# Nanobody variants against a Bacillus helix-turn-helix domain-containing protein

Target, a helix-turn-helix domain-containing protein from Bacillus: MSYQEHVKTIQETLIYIEQYLKDDLPLQTLAKHAGYSRFHFHRMFKKVMKKSVVDYIRARRMTQAAKDLIHTDQRAIDIALQYRFGSQESFPRAFKKIYDMSPVRYRRLLKNVIDK

Starting nanobody, numbered sequentially along the chain: EVQLVESGGGLVQPGGSLRLSCAASGFPFRYYHMYWVRQAPGKGLEWVATIRPFRGRTYYVDSVKGRFTISRDNAKKSLYLQMNSLRAEDTAVYYCARSIFFDRFLGLGYYDFDYRGQGTLVTVSS

Structure prediction before any mutation:
């Protein structure tokens, strides 16, 4: 299988990941969807994406959570749970690392800015 | 209306330098993640650099690290890309883009820029 065919397969997996970001996405499920063994999937995903699939999913969940903070009135804790951030402190800490403020402050500051 | 207007492109020899500018208007610039992306002839969009709005951390694609510097001036609502040690493979149309959200996976089809300018052409040729 050519490198380009592997890239296409990984791109199809990214579409699948986007559709199911709120669901459990274990490596076994993603590998099966791609038609790879778990070991081959992990290696090929990292080769193509330069990141592990676990890191990729976490980053995508963070981006979509930020979108929901701005575009909905859902509580930040409910958004975090929907995107499968585990402990009460994991989401705010990870969010602050990227956006330099808490999720609640981010919503307050930017919700009015976007819709002017 | 929202506007992003790129300038500063041109023809330059390998090893040369160019400074790109992007003039922003119609939105509260200081709150946005700003991006430079580029499109080489016949190729897809490639993310080049990002600057975050608040603390101003910068990120670069590996191929430009150490050669390109992204910067912003919130008072002038302007974004810049200093490009040094230019190579033929840097030839592309360069676009200024904005997003309220941070994302490093541009070019694989999963990022949604709020707005992108019309671009400025950089040609690196002997």
């Amino acid at each position: 299988m050519s490198y380009q065919e592997h890239v296409k397969t990984i791109q199809e997996t990214l579409i699948y990941i986007e559709q199911y970001l709120k669901d459990d996405l274990p490596l076994q499920t993603l590998a099966k969807h791609a038609g790879y063994s778990r070991f081959h999937f992990h290696r090929m995903f990292k080769k193509v994406m330069k990141k592990s699939v676990v890191d990729y999913i976490r980053a995508r969940r963070m981006t979509q959570a930020a979108k929901d903070l701005i575009h909905t009135d859902q509580r930040a804790i409910d958004i975090a749970l929907q995107y499968r951030f585990g402990s009460q402190e994991s989401f705010p800490r990870a969010f602050k690392k990227i956006y330099d403020m808490s999720p609640v402050r981010y919503r307050r500051l930017l919700k009015n800015v976007i819709d002017k | 209306e929202v506007q992003l207007v790129e300038s500063g492109g041109g023809l330059v020899q390998p090893g040369g330098s160019l400074r790109l500018s992007c003039a922003a208007s119609g939105f509260p610039f200081r709150y946005y993640h700003m991006y430079w992306v580029r499109q080489a002839p016949g190729k897809g969009l490639e993310w080049v650099a990002t600057i975050r709005p608040f603390r101003g951390r910068t990120y670069y694609v590996d191929s430009v690290k150490g050669r390109f510097t992204i910067s912003r001036d919130n008072a002038k609502k302007s974004l810049y890309l200093q490009m040094n040690s230019l190579r033929a493979e840097d030839t592309a149309v360069y676009y200024c883009a904005r997003s309220i959200f941070f994302d490093r996976f541009l070019g694989l089809g999963y990022y949604d820029f709020d707005y992108r300018g019309q671009g400025t052409l950089v040609t690196v040729s002997s």

All structures and effects described here came from comparing computed models, and none was measured.

## CDR3 and the target helices

Step 1 made F102L in CDR3, where F102 lay against target I98 and Y99 and hydrogen-bonded through its backbone to T63 and Y99. Modelled with the target, the variant seemed no different as a binder, and the starting design remained the baseline. Leucine kept both hydrogen bonds and the I98 contact, suggesting that the ring was dispensable.

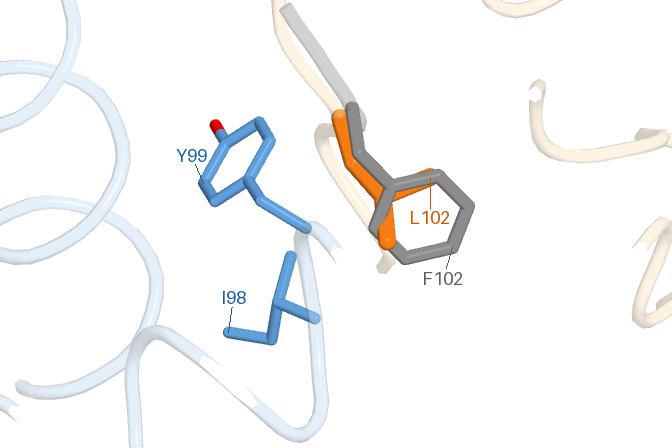
F102L beside target I98 and Y99, with the old side chain gray, the new one orange and target residues blue. Throughout, dashed lines are the polar contacts of just the one model drawn; a bond that most other predictions lack is treated as absent in the text.

Step 2, D112E, lengthened a CDR3 aspartate that only grazed target K67. The prediction was neutral for binding, and the mutation was not kept. Glutamate reached target T63 and formed salt bridges with R60 and K67, but the cost of desolvating and ordering these charges may have offset their attraction.

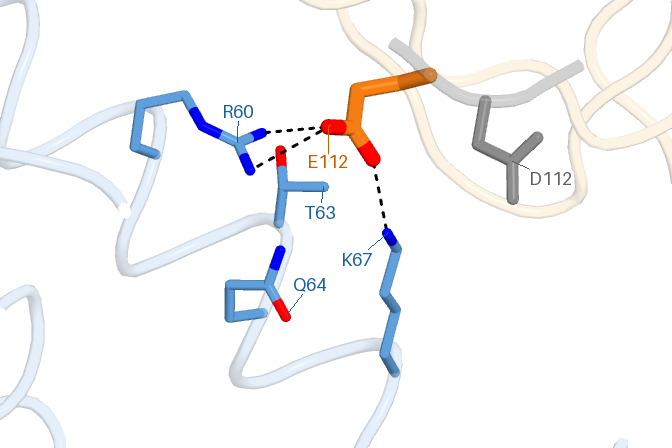
D112E with target R60, T63, Q64 and K67.

Step 3, Y110K, replaced a CDR3 tyrosine that rested on target L14, I15 and E18 and hydrogen-bonded to the I15 backbone. Computed binding was unaltered, and the baseline stood. Lysine made no lasting contact, so the tyrosine's interactions probably contributed little overall.

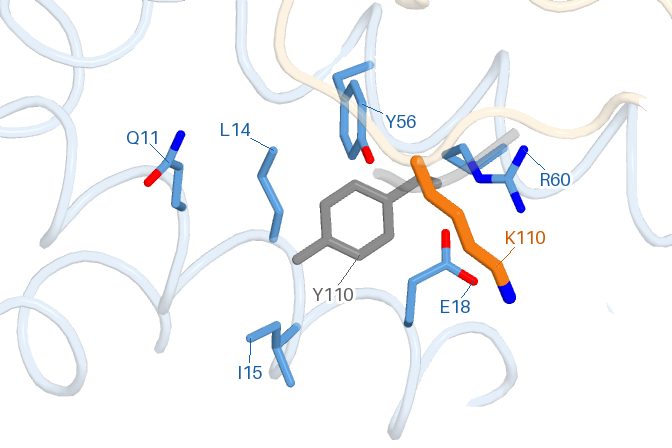
Y110K with target L14, I15, E18 and nearby residues.

Step 4 introduced I100L in CDR3, where isoleucine touched target L110 and I114 and made a backbone hydrogen bond to Y106. The modelled variant appeared to be a stronger binder and became the baseline. Leucine had the same partners, so the contacts alone did not explain the gain. Moving the side-chain branch away from the backbone may have eased the fit against this hydrophobic helix surface.

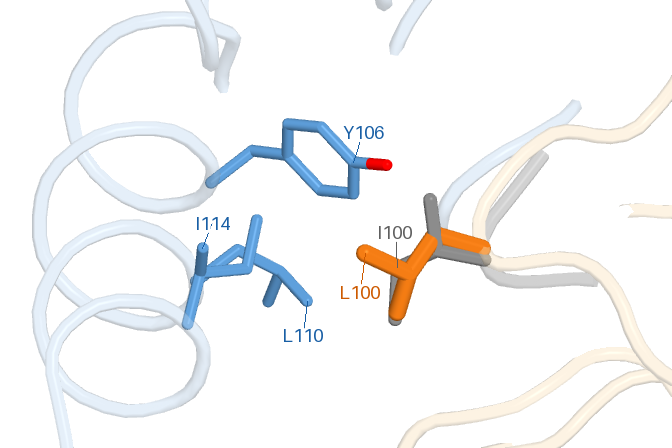
I100L with target Y106, L110 and I114.

Step 5 combined R104F+L108F in CDR3. R104 had brushed target K51, and L108 had leaned on M49. The pair was predicted to be neutral for binding and was set aside. F104 found no stable partner, while F108 touched target V48 as well as M49; the added aromatic surface apparently offered no net benefit.

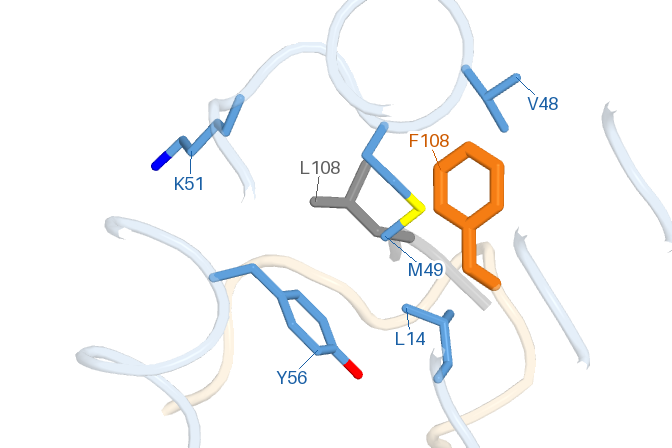
L108F with target V48, M49 and their surroundings.

Step 6, F101D, placed a carboxylate where a CDR3 phenyl ring had lain against target A66, K67 and I70. Much weaker binding was computed, and F101 was retained. The variant could not be placed on the target with confidence, so its contacts were uncertain. A small, charged residue probably could not replace the ring's nonpolar packing, even with a target lysine nearby.

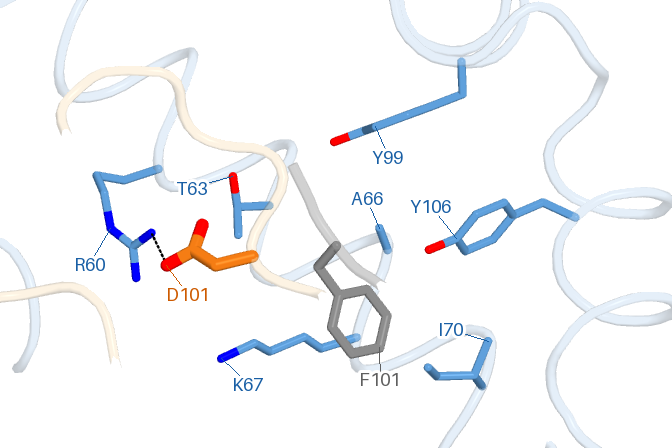
F101D amid target residues including A66, K67 and I70.

## CDR2 and the target loop

Step 7 made F54P in CDR2, where phenylalanine contacted M101 in a target loop. In the modelled complex, the variant seemed a weaker binder, and it was dropped. Proline held no steady contact, and the neighbouring binder residue R55 lost its packing against target D100. Removal of the ring, proline's constraint on the backbone, or both could have been responsible.

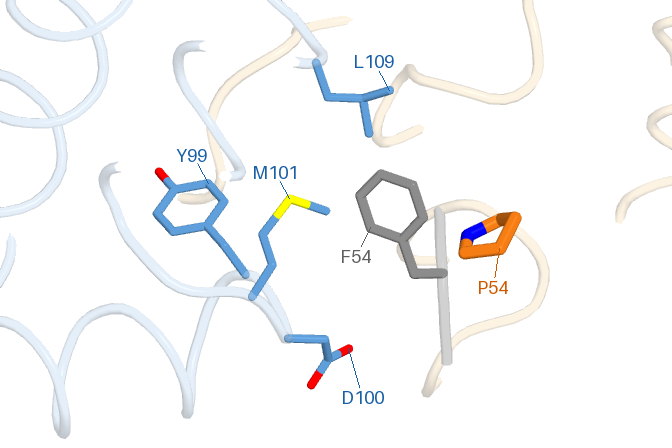
F54P with target Y99, D100, M101 and L109.

## Charged positions in CDR3

Step 8, D112A, removed a carboxylate that formed a salt bridge with target K67 in the current baseline. The mutation rated as neutral for predicted binding and was not adopted. Alanine had no persistent target contact, which suggested that the salt bridge was worth little.

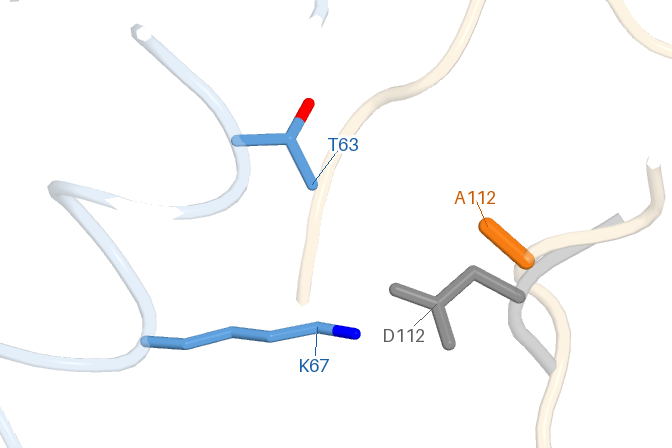
D112A with target T63 and K67.

Step 9 introduced D103P+R104L. Binder D103 had formed a salt bridge with target R60, whereas R104 had scarcely reached K51. The computation gave unaltered binding, leaving the baseline in place. P103 made no steady contact, but L104 settled against target A59 and R60, and binder L108 reached target V7. Binder L100 lost its hydrogen bond to target Y106, and binder F102 and F105 lost packing against target Y99 and Y56, respectively. These gains and losses may have cancelled.

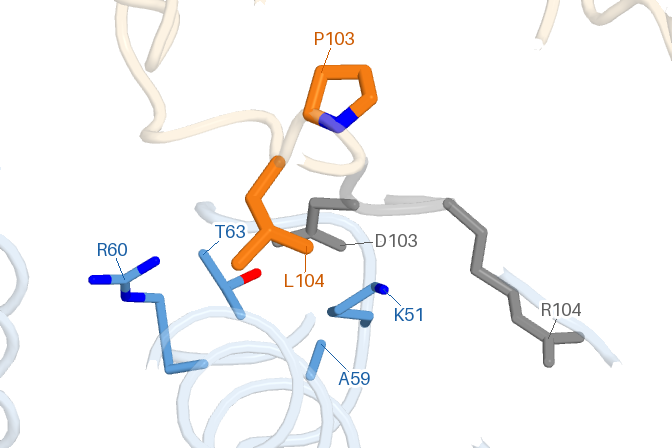
D103P+R104L with target K51, A59, R60 and T63, the old binder superimposed on the new pose.

Step 10, D112Q, put a neutral amide in place of the aspartate paired with target K67. The modelled variant seemed to bind no differently, and aspartate stayed. Glutamine did not engage the target stably. Together with the glutamate and alanine results, this implied that neither charge nor length mattered much here.

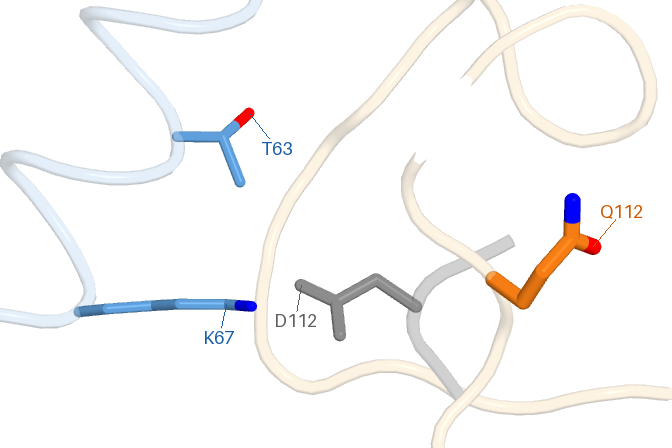
D112Q with target T63 and K67.

## Contacts around target I98

Step 11 made R52L in CDR2. The arginine had hydrogen-bonded to the backbone of target K97 and I98, rested against I98 and formed a salt bridge with D100. The exchange was predicted to be neutral for binding and was not carried forward. Leucine only skimmed I98, but binder R57 took over both hydrogen bonds and the salt bridge, which probably compensated for the loss.

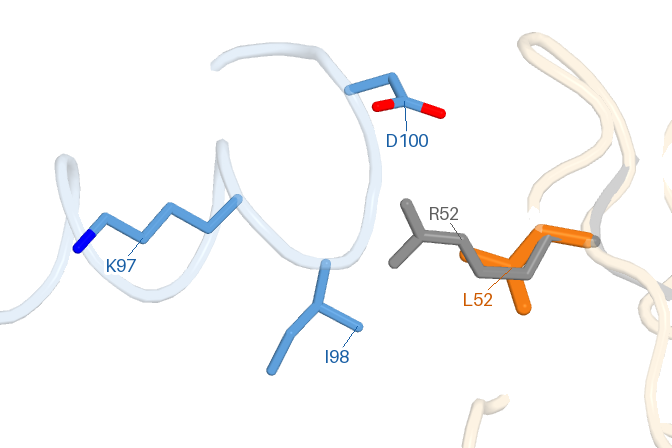
R52L with target K97, I98 and D100.

Step 12 combined L100P+F102L in CDR3. L100 had touched target L110 and I114, with a backbone hydrogen bond to Y106; F102 had touched I98 and Y99, with backbone hydrogen bonds to T63 and Y99. Weaker binding was computed, and the pair was rejected. L102 preserved its predecessor's contacts. P100 kept Y106 and I114 but lost L110, and binder Y31 parted from target L109. Because F102L alone had been neutral, albeit on an earlier baseline, the smaller, more rigid proline was the likelier cause.

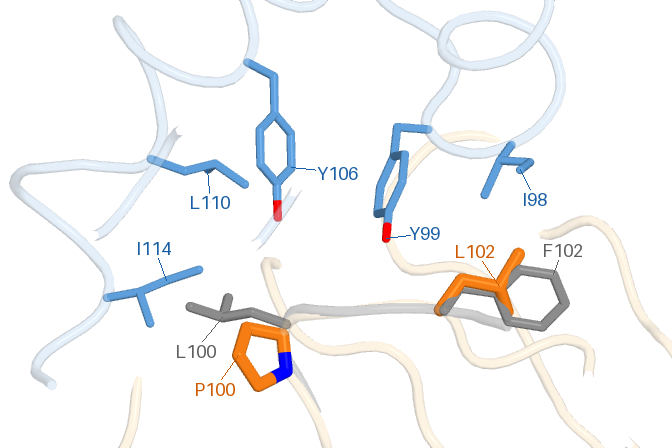
L100P+F102L with target I98, Y99, Y106, L110 and I114.

## CDR3 beside target M49

Step 13, L108I, shifted the branch point of the leucine lying against target M49. Modelled in the complex, the variant appeared equivalent as a binder, so leucine remained. Isoleucine kept M49 and added target Q11. As in step 5, this site seemed to accept a different hydrophobic shape without rewarding the extra contact.

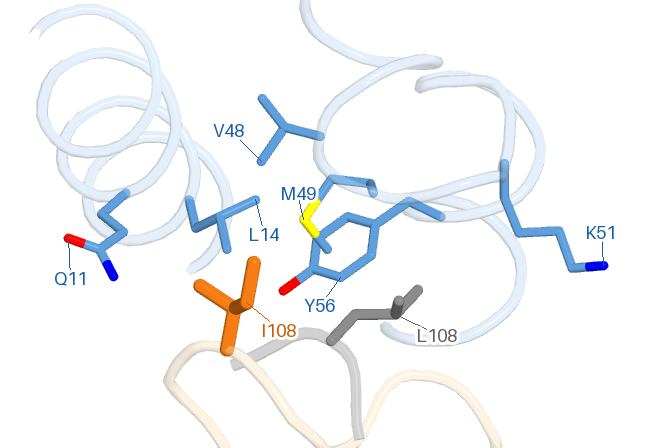
L108I with target Q11, M49 and adjacent residues.

## CDR1 beside target Y99

Step 14 made H33F in CDR1, where histidine sat against target Y99. The mutation counted as a gain in predicted binding and joined I100L in the baseline. Phenylalanine contacted the same tyrosine and acquired no new partner. Its larger, nonpolar ring may have packed more favorably while avoiding the cost of burying histidine's polar nitrogens.

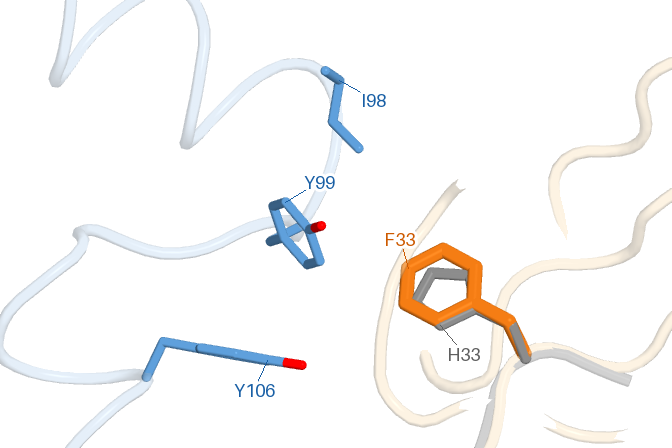
H33F with target I98, Y99 and Y106.

## The acidic target residues E18 and D100

Step 15 introduced R52S+Y110R. In CDR2, R52 had contacted target I98 and D100, with a salt bridge to D100 and hydrogen bonds to the K97 and I98 backbone. In CDR3, Y110 lay against target R60 in this baseline. Tighter binding was computed, and both mutations were carried forward.

S52 hardly reached D100, but binder R57 again supplied the salt bridge. R110 packed against target E18 and formed a salt bridge with it, although it also approached the like charges of R60 and K67. Arginine may have paired with E18 more readily than lysine could in step 3, and serine may have left room for R57. Neither mutation was tested alone, so the gain could not be assigned to either.

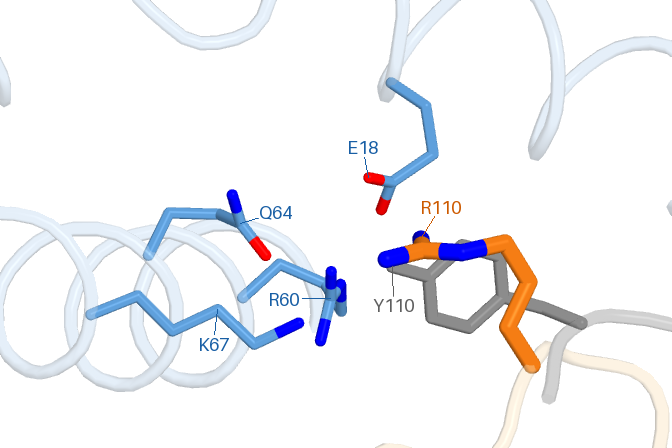
Y110R with target E18, R60, Q64 and K67.

Step 16 made R55K in CDR2, where arginine lay against target D100 and hydrogen-bonded to it through the backbone. The modelled variant seemed unchanged as a binder, and R55 was kept. Lysine reproduced both interactions, presumably because neither required arginine's guanidinium group.

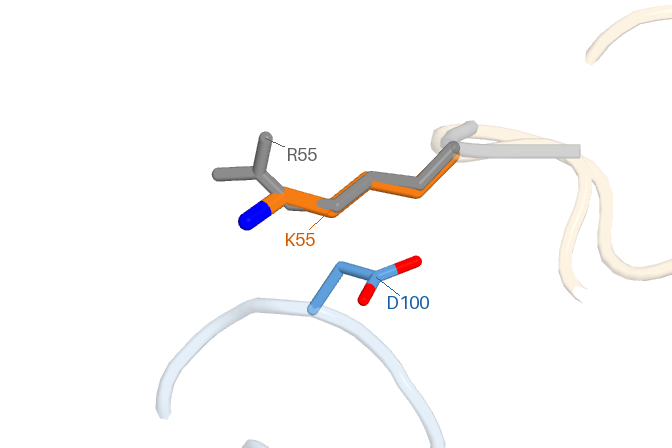
R55K with target D100.

## The interface as a whole

The best design carried H33F+R52S+I100L+Y110R. Its interface was modelled with confidence, and it was predicted to bind far better than the starting nanobody.

Its sequence was: EVQLVESGGGLVQPGGSLRLSCAASGFPFRYYFMYWVRQAPGKGLEWVATISPFRGRTYYVDSVKGRFTISRDNAKKSLYLQMNSLRAEDTAVYYCARSLFFDRFLGLGRYDFDYRGQGTLVTVSS

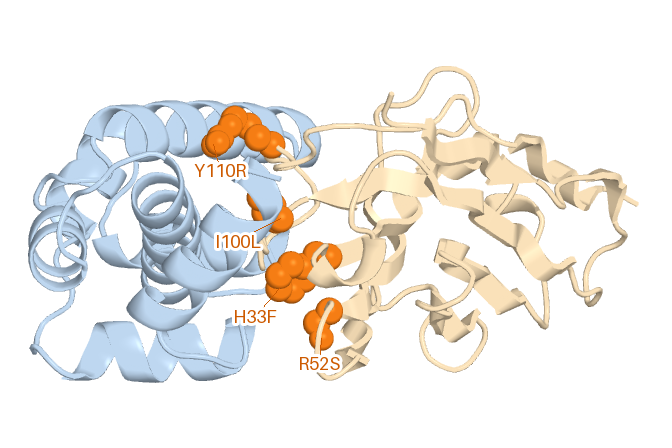
The whole final complex, with the target pale blue, the binder pale orange and side chains differing from the start shown as orange spheres.

The predictions favored a binder that set well-fitted nonpolar side chains against the target helices. The clearest cases were phenylalanine at binder position 101 against target A66, K67, I70 and H71, leucine at 100 against target L110, and phenylalanine at 33 against target Y99. Binder F54 extended this packing to the target loop at M101. Position 102 accepted phenylalanine or leucine, both of which kept the backbone hydrogen bonds to target T63 and Y99. Binder P28, Y31 and F105 also contacted the target but were never varied.

Among polar residues, the predictions favored serine at binder position 52 together with arginine at 110, an arrangement that paired binder R57 with target D100 and binder R110 with target E18. Binder positions 55, 103, 104, 108 and 112 tolerated the replacements tried, and added contacts there brought no predicted benefit. The changes to avoid were a carboxylate at 101, proline at 54 and, probably, proline at 100.